# Fitting a minibinder to the side of a cupin barrel

The surface this binder covers is a patchwork of strands and loops, where acidic side chains surround hydrophobic ones and a stretch of backbone lies open to hydrogen bonding. It belongs to a Cupin 2 conserved barrel domain protein from Peptoniphilaceae.

Target sequence: MEVFNLFDHIRFSDLEEVEEGIFENEKVRALRTMSLNQVTDFMIQDEDEFVILMDGFASIETESEIVRMKKGDFLFIPKGLRHRVIDQDKALWFCLFVK

Starting minibinder, 94 residues: MEEILELAEEALEIYEEYVNSPDKEEAREALIEFPRLYREAMELIEEEGEELLERLGIRYNGRGSSGFFNLRTGRIDEKKAKERLERIREVLSQ

Predicted structure:
């Protein structure tokens, strides 16, 4: 078993979001995402995703709403839901995909 | 080659039905199949090899991240996927 601390070695890039894997098996995939200020393209997924904003600020935009998030907020993003991430300010994400 | 074309055509049909739907909530469940079909088509194209990639104008960049896990996520960039599927249909339906 290996300990991963989400707050260790945080890094941000001006060019793109920084994505780093934490764990993966046949059931789940866990990532850390570190986003200085990027606006993502719209994404579509065939896996359910659970996200926690561990630090910073961000919003999730769908076709019907904008969900504003702050440190500690949890959000479930169901598969098939078109979304993008906007208004990020040194956002530190934990993302869990269920296969 | 026929399977790749069928996957791309089905994915585009699903996407177009979603875009044209007056009720996005109702159409969302079907849209789940778009990223799955796209991933399947891309996997088959990669198995066919570099000659097919060249015909489609696809630069191979399917590298996963470092060895702790694969950073290739289940998140598919909608615009890029649509454009690639359209190219597949154009080239393989001739």

The binder meets the target mainly through helix 2, a long loop and the start of helix 4. Each variant is compared with its parent, the best design so far, and mutations always refer to the binder. Every structure here, like every gain, loss or unchanged result, is a computational estimate rather than a measurement.

## 1. R28W and T73D

Q: R28 in helix 2 hydrogen-bonds to the backbone of target K79 and rests against target G80 and L81. Loop residue T73 touches target L31. What happens with tryptophan and aspartate in their places?

A: The pair is predicted to be damaging, and the parent stays. The binder cannot be placed reliably on the target, and neither mutation can be singled out.

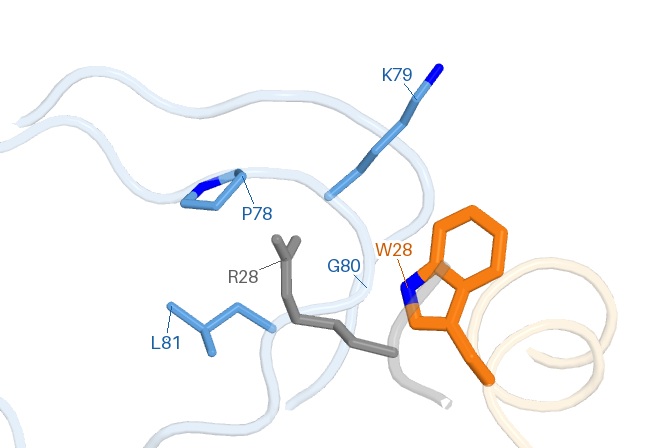
R28W near target P78, K79, G80 and L81, with the old side chain gray, the new one orange and target residues blue. Only one of the repeated predictions is pictured each time, with dashes for its possible hydrogen bonds; some don't hold up in repeat predictions, and the text doesn't count them.

## 2. R75V

Q: Loop residue R75 forms salt bridges with target E19 and E49 and lies against target M43, Q45 and F97. How does valine compare?

A: It is predicted to be tolerated, with no real change, so the parent stays. Valine keeps the packing without the salt bridges, suggesting that the charge is dispensable here.

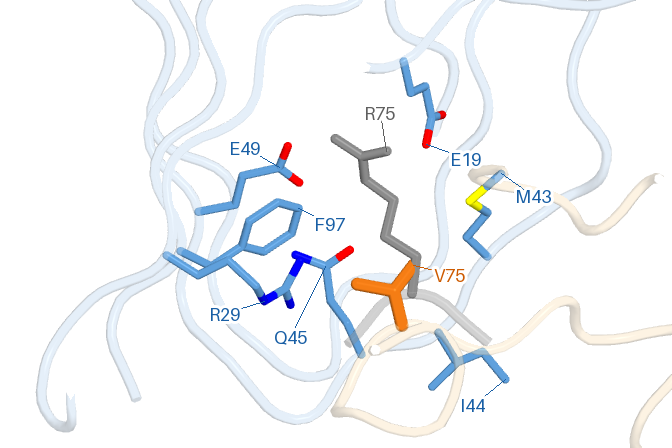
R75V among target E19, M43, Q45, E49 and F97.

## 3. N70K

Q: N70, in the loop, only grazes target E24. What does lysine do here?

A: N70K is predicted to be advantageous and joins the parent. The lysine finds no lasting partner, so its own contacts do not explain the gain. Elsewhere, binder I76 gains a backbone hydrogen bond to target Q45, and binder R75 trades target E49 for E17.

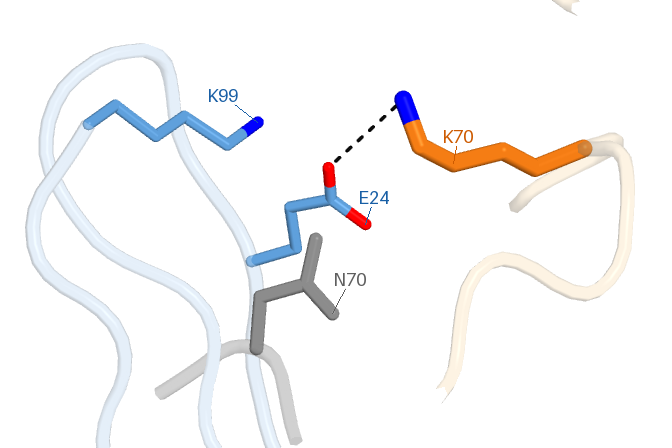
N70K near target E24 and K99, with the old binder overlaid on the new pose.

## 4. I76F

Q: Loop residue I76 pairs its backbone with that of target I44, and both touches and hydrogen-bonds to target Q45. What if it becomes phenylalanine?

A: This is predicted to be severely damaging, so isoleucine remains. No convincing complex emerges. The larger ring may not fit where the backbones come together.

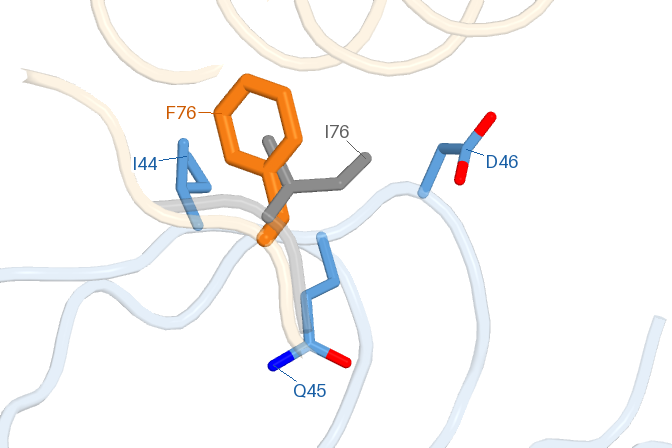
I76F beside target I44, Q45 and D46.

## 5. F68N

Q: In the loop, F68 leans on target E24. How does asparagine fare?

A: The variant is predicted to be damaging and is set aside. Asparagine makes no persistent target contact, so the ring's packing was probably useful.

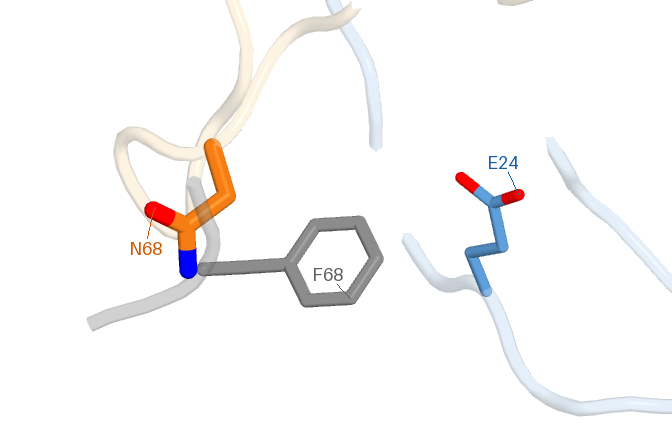
F68N beside target E24.

## 6. G74V and E78M

Q: The backbone of loop residue G74 hydrogen-bonds to target R29. E78, in helix 4, pairs backbones with target F42, nestles against target F42, M43 and I44, and forms a salt bridge with target R82. What follows from valine and methionine?

A: Together they are predicted to be highly damaging, and the parent stays. The binder's position becomes uncertain. Losing glycine's flexibility or glutamate's charge could each be responsible.

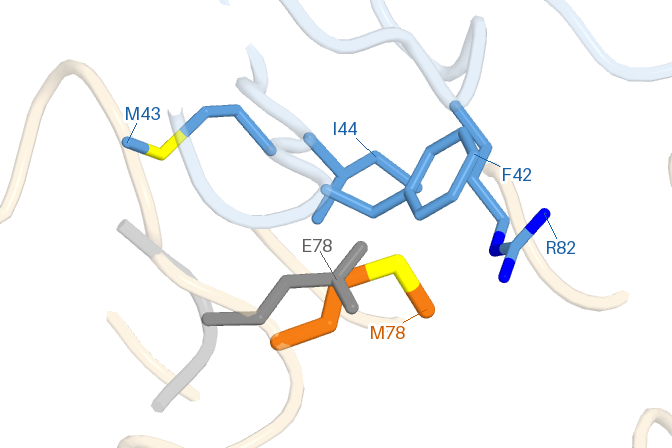
E78M with target F42, M43, I44 and R82.

## 7. R28N and R39T

Q: In this parent, helix 2 forms salt bridges from R28 to target E63 and from R39 to target D46. What if both arginines become shorter, neutral residues?

A: The change is predicted to be strongly damaging and is dropped. No dependable binding arrangement is found. Removing positive charge opposite an acidic surface is a plausible cause, though each mutation's share is unknown.

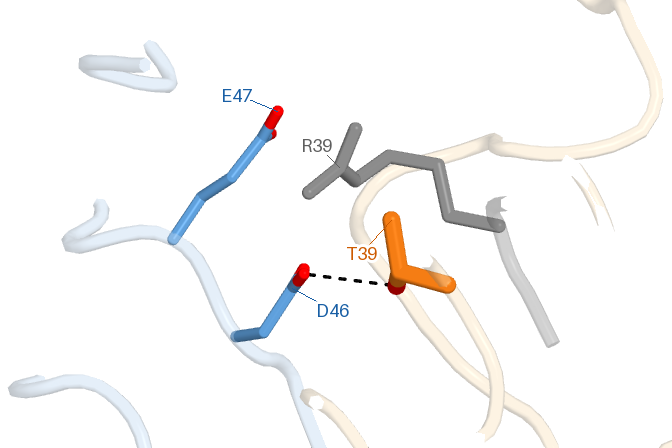
R39T near target D46 and E47.

## 8. D77G

Q: Loop residue D77 presses against target D41, acid beside acid. What does removing its side chain do?

A: Glycine is predicted to be damaging and is not kept. It only brushes target D41, F42 and M43, and binder I76 loses its hydrogen bonds to target I44 and Q45. Lost packing or a looser backbone may outweigh any relief from repulsion.

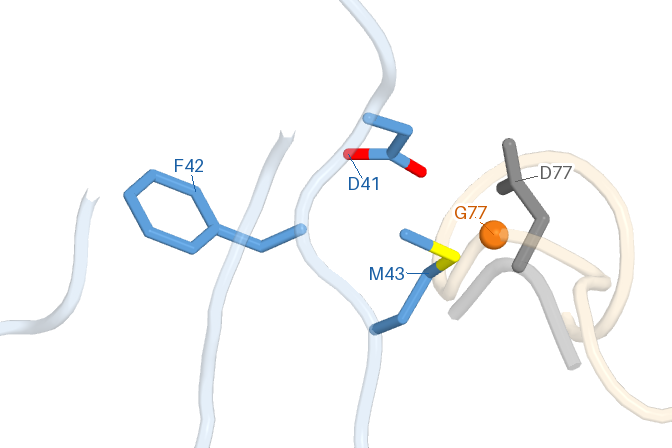
D77G beside target D41, F42 and M43.

## 9. D77K and E78S

Q: D77 faces target D41, while E78 engages the target's F42 backbone and R82 side chain. How do lysine and serine perform?

A: This combination is predicted to be damaging, leaving the parent in place. K77 forms a salt bridge with target E17 and touches target D41 and M43. S78 keeps the backbone pairing and hydrogen-bonds to target D41, but the bridge to target R82 is gone. That loss may outweigh the additions, although the mutations cannot be separated.

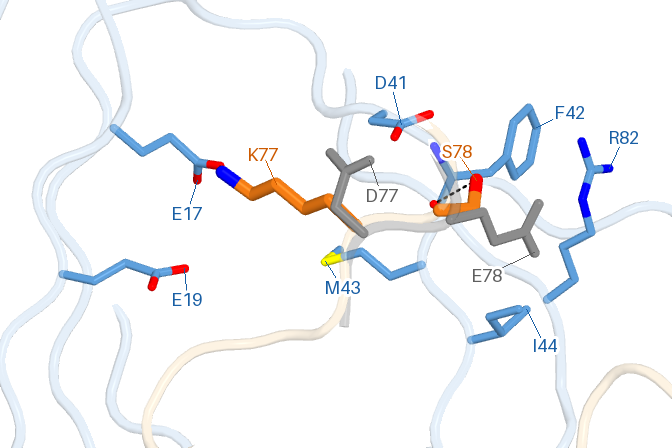
E78S and D77K with target E17, D41, F42, M43 and R82.

## 10. E29K and L31S

Q: On helix 2, E29 has no regular target partner, while L31 sits against target I44 and R82. What comes of lysine at 29 and serine at 31?

A: The result is predicted to be damaging, and neither is adopted. K29 still has no partner, and S31 touches target G80 instead. Lost leucine packing is a likely cause, but the charge reversal could contribute.

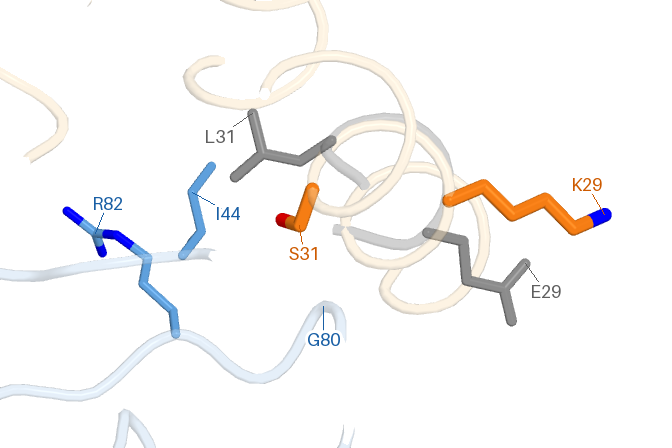
L31S and E29K with target I44, G80 and R82.

## 11. E78W

Q: E78 lies along target F42, M43 and I44 and pairs with target R82. What happens with tryptophan as the only mutation?

A: Tryptophan is predicted to be severely damaging, so glutamate stays. The complex no longer has a trustworthy geometry, perhaps because a bulky, neutral ring cannot reproduce glutamate's fit and salt bridge.

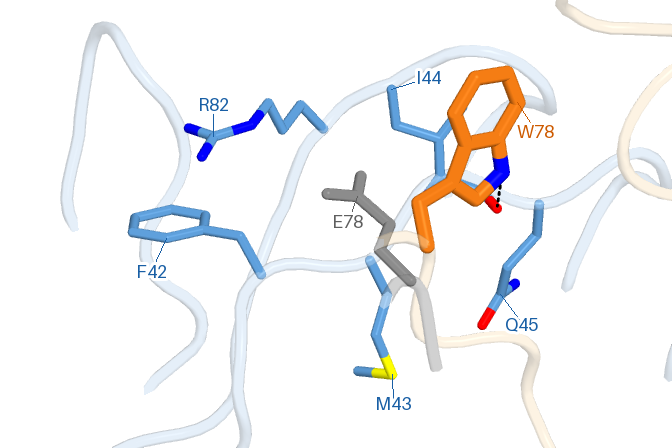
E78W among target F42, M43, I44, Q45 and R82.

## 12. F34Y

Q: F34 in helix 2 makes glancing contact with target I44. What does an added hydroxyl change?

A: F34Y is predicted to be damaging and is left behind. Tyrosine touches target I44 just as lightly, offering no local explanation. Loop contacts shift, including loss of the bond from binder T73 to target R29, so the effect may be indirect.

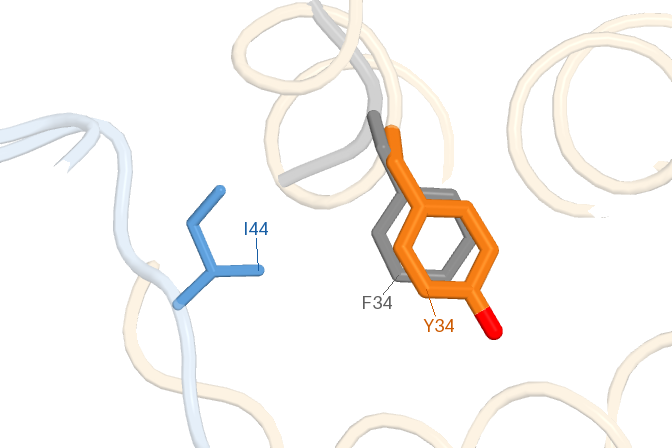
F34Y beside target I44.

## 13. T73K and E78F

Q: The T73 backbone hydrogen-bonds to target R29, and E78 links to target F42 and R82. How does the binder respond to lysine and phenylalanine?

A: The pair is predicted to be very damaging, and the parent stays. Where the binder sits is unclear. The result echoes E78W, but T73K may share the blame.

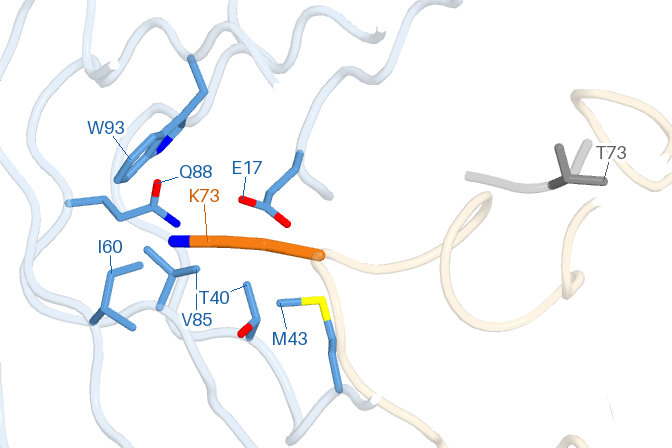
T73K with target E17, T40, M43, I60, V85, Q88 and W93, the variant overlaid on the earlier design's pose.

## 14. D77F

Q: D77 still sits against the like-charged target D41. What about phenylalanine here?

A: This mutation is predicted to be advantageous and is carried forward. The ring spreads across target T40, D41 and M43. Glycine also removed the charge yet did worse, so the benefit probably depends on putting a packing surface in its place.

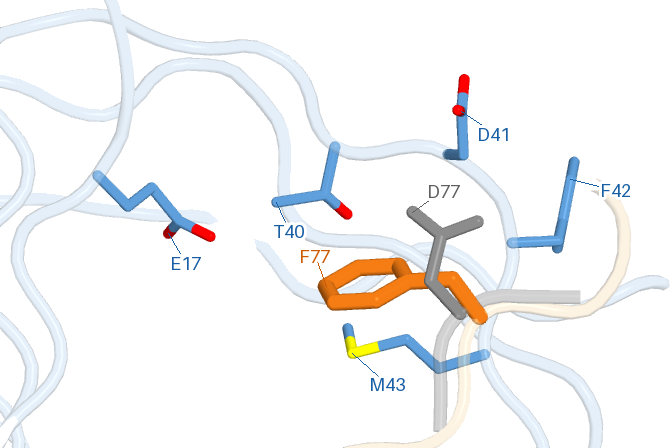
D77F with target E17, T40, D41, F42 and M43.

## 15. E78D

Q: E78 retains its backbone bond to target F42 and its salt bridge with target R82. What if the acid is one carbon shorter?

A: Aspartate is predicted to be highly damaging and is discarded. No well-defined complex results. Charge alone appears insufficient, and glutamate's reach or its greater preference for helices may matter too.

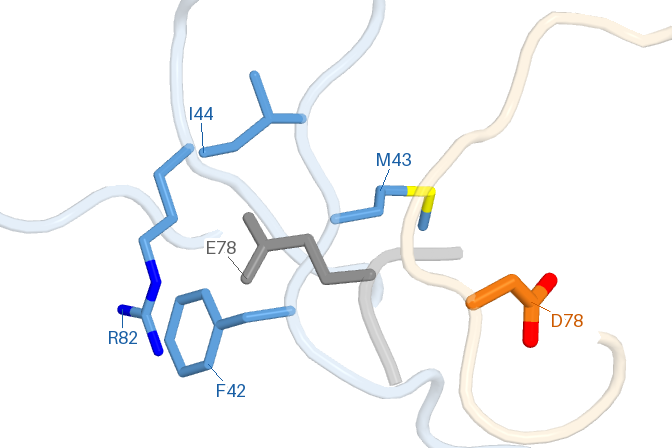
E78D near target F42, M43, I44 and R82.

## 16. P35A and T73S

Q: P35 in helix 2 contacts target I44, Q45 and D46, while T73 now only skims target E24 and R29. What do alanine and serine bring?

A: The pair is predicted to be advantageous, giving a new parent. A35 keeps contact with target Q45 and D46. S73 hydrogen-bonds to target E24 and, through its backbone, to target R29. A more regular helix, a better anchored loop or both could explain the gain.

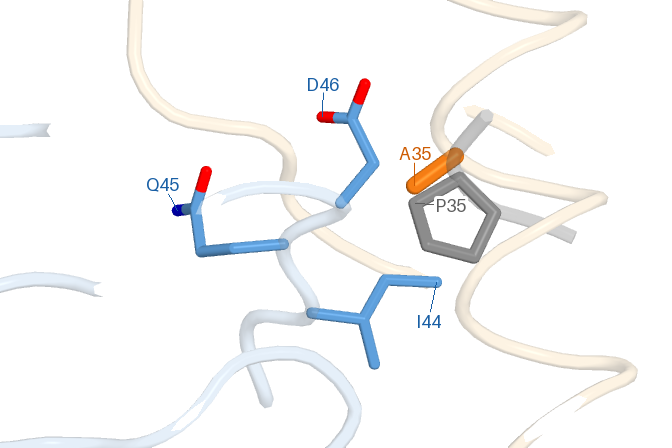
P35A beside target I44, Q45 and D46.

## 17. R28K

Q: R28 again hydrogen-bonds to the backbone of target K79 and touches target G80. How does lysine compare?

A: The swap is predicted to be tolerated, about level with the parent, which stays. Lysine keeps the contact with target G80 but loses the hydrogen bond, suggesting that this bond adds little.

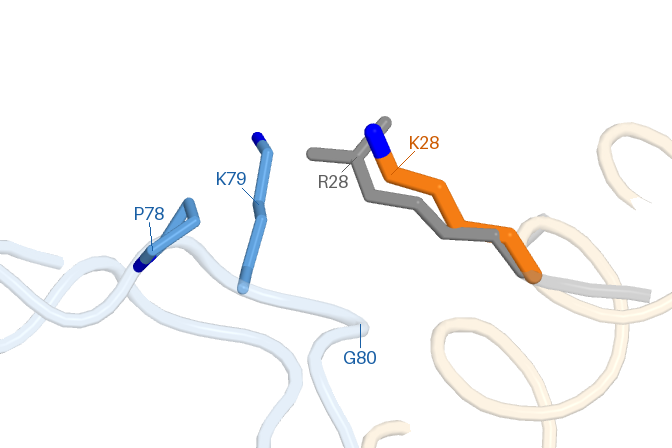
R28K near target P78, K79 and G80.

## 18. R36E

Q: R36 in helix 2 rests on target D46. What does reversing its charge do?

A: R36E is predicted to be tolerated, a neutral change that is not carried forward. Glutamate still touches target D46 despite their like charges. Arginine had no salt bridge there, which may explain the indifference.

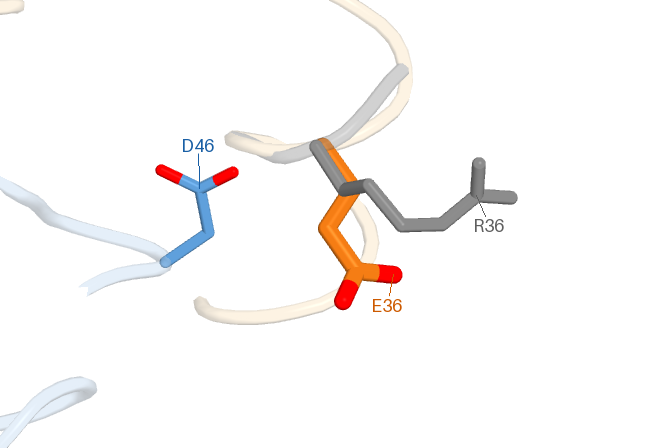
R36E beside target D46.

## The resulting design

The best design is variant 16, carrying P35A, N70K, T73S and D77F. Together these are predicted to be strongly advantageous over the start, and the interface is modelled with confidence.

Final sequence: MEEILELAEEALEIYEEYVNSPDKEEAREALIEFARLYREAMELIEEEGEELLERLGIRYNGRGSSGFFKLRSGRIFEKKAKERLERIREVLSQ

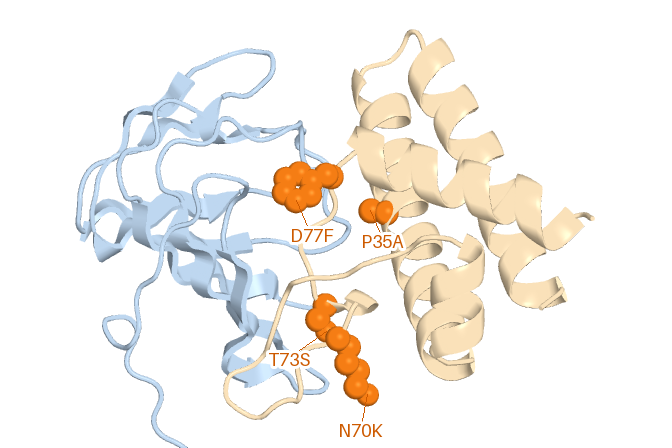
The final complex, with the target pale blue, the binder pale orange and side chains that differ from the start as orange spheres.

## What this target wants

The predictions favor a close fit between binder positions 76 to 78 and the target's T40 to I44 stretch. Isoleucine at 76 and glutamate at 78 pair their backbones with the target, and the glutamate also reaches target R82. Between them, phenylalanine is favored over aspartate or glycine. Avoid phenylalanine at 76, and keep E78: tryptophan and aspartate each fare far worse alone, and every paired replacement also loses ground.

Elsewhere in the loop, the predictions favor F68 and K70, while position 75 accepts either arginine or valine. Small residues at 35 and 73 are favored as a pair.

On helix 2, phenylalanine is preferred to tyrosine at 34, position 28 accepts arginine or lysine, and 36 accepts either charge. Paired mutations also suggest, less firmly, keeping a hydrophobic L31 against target I44, a positive R39 opposite target D46, and glycine at loop position 74.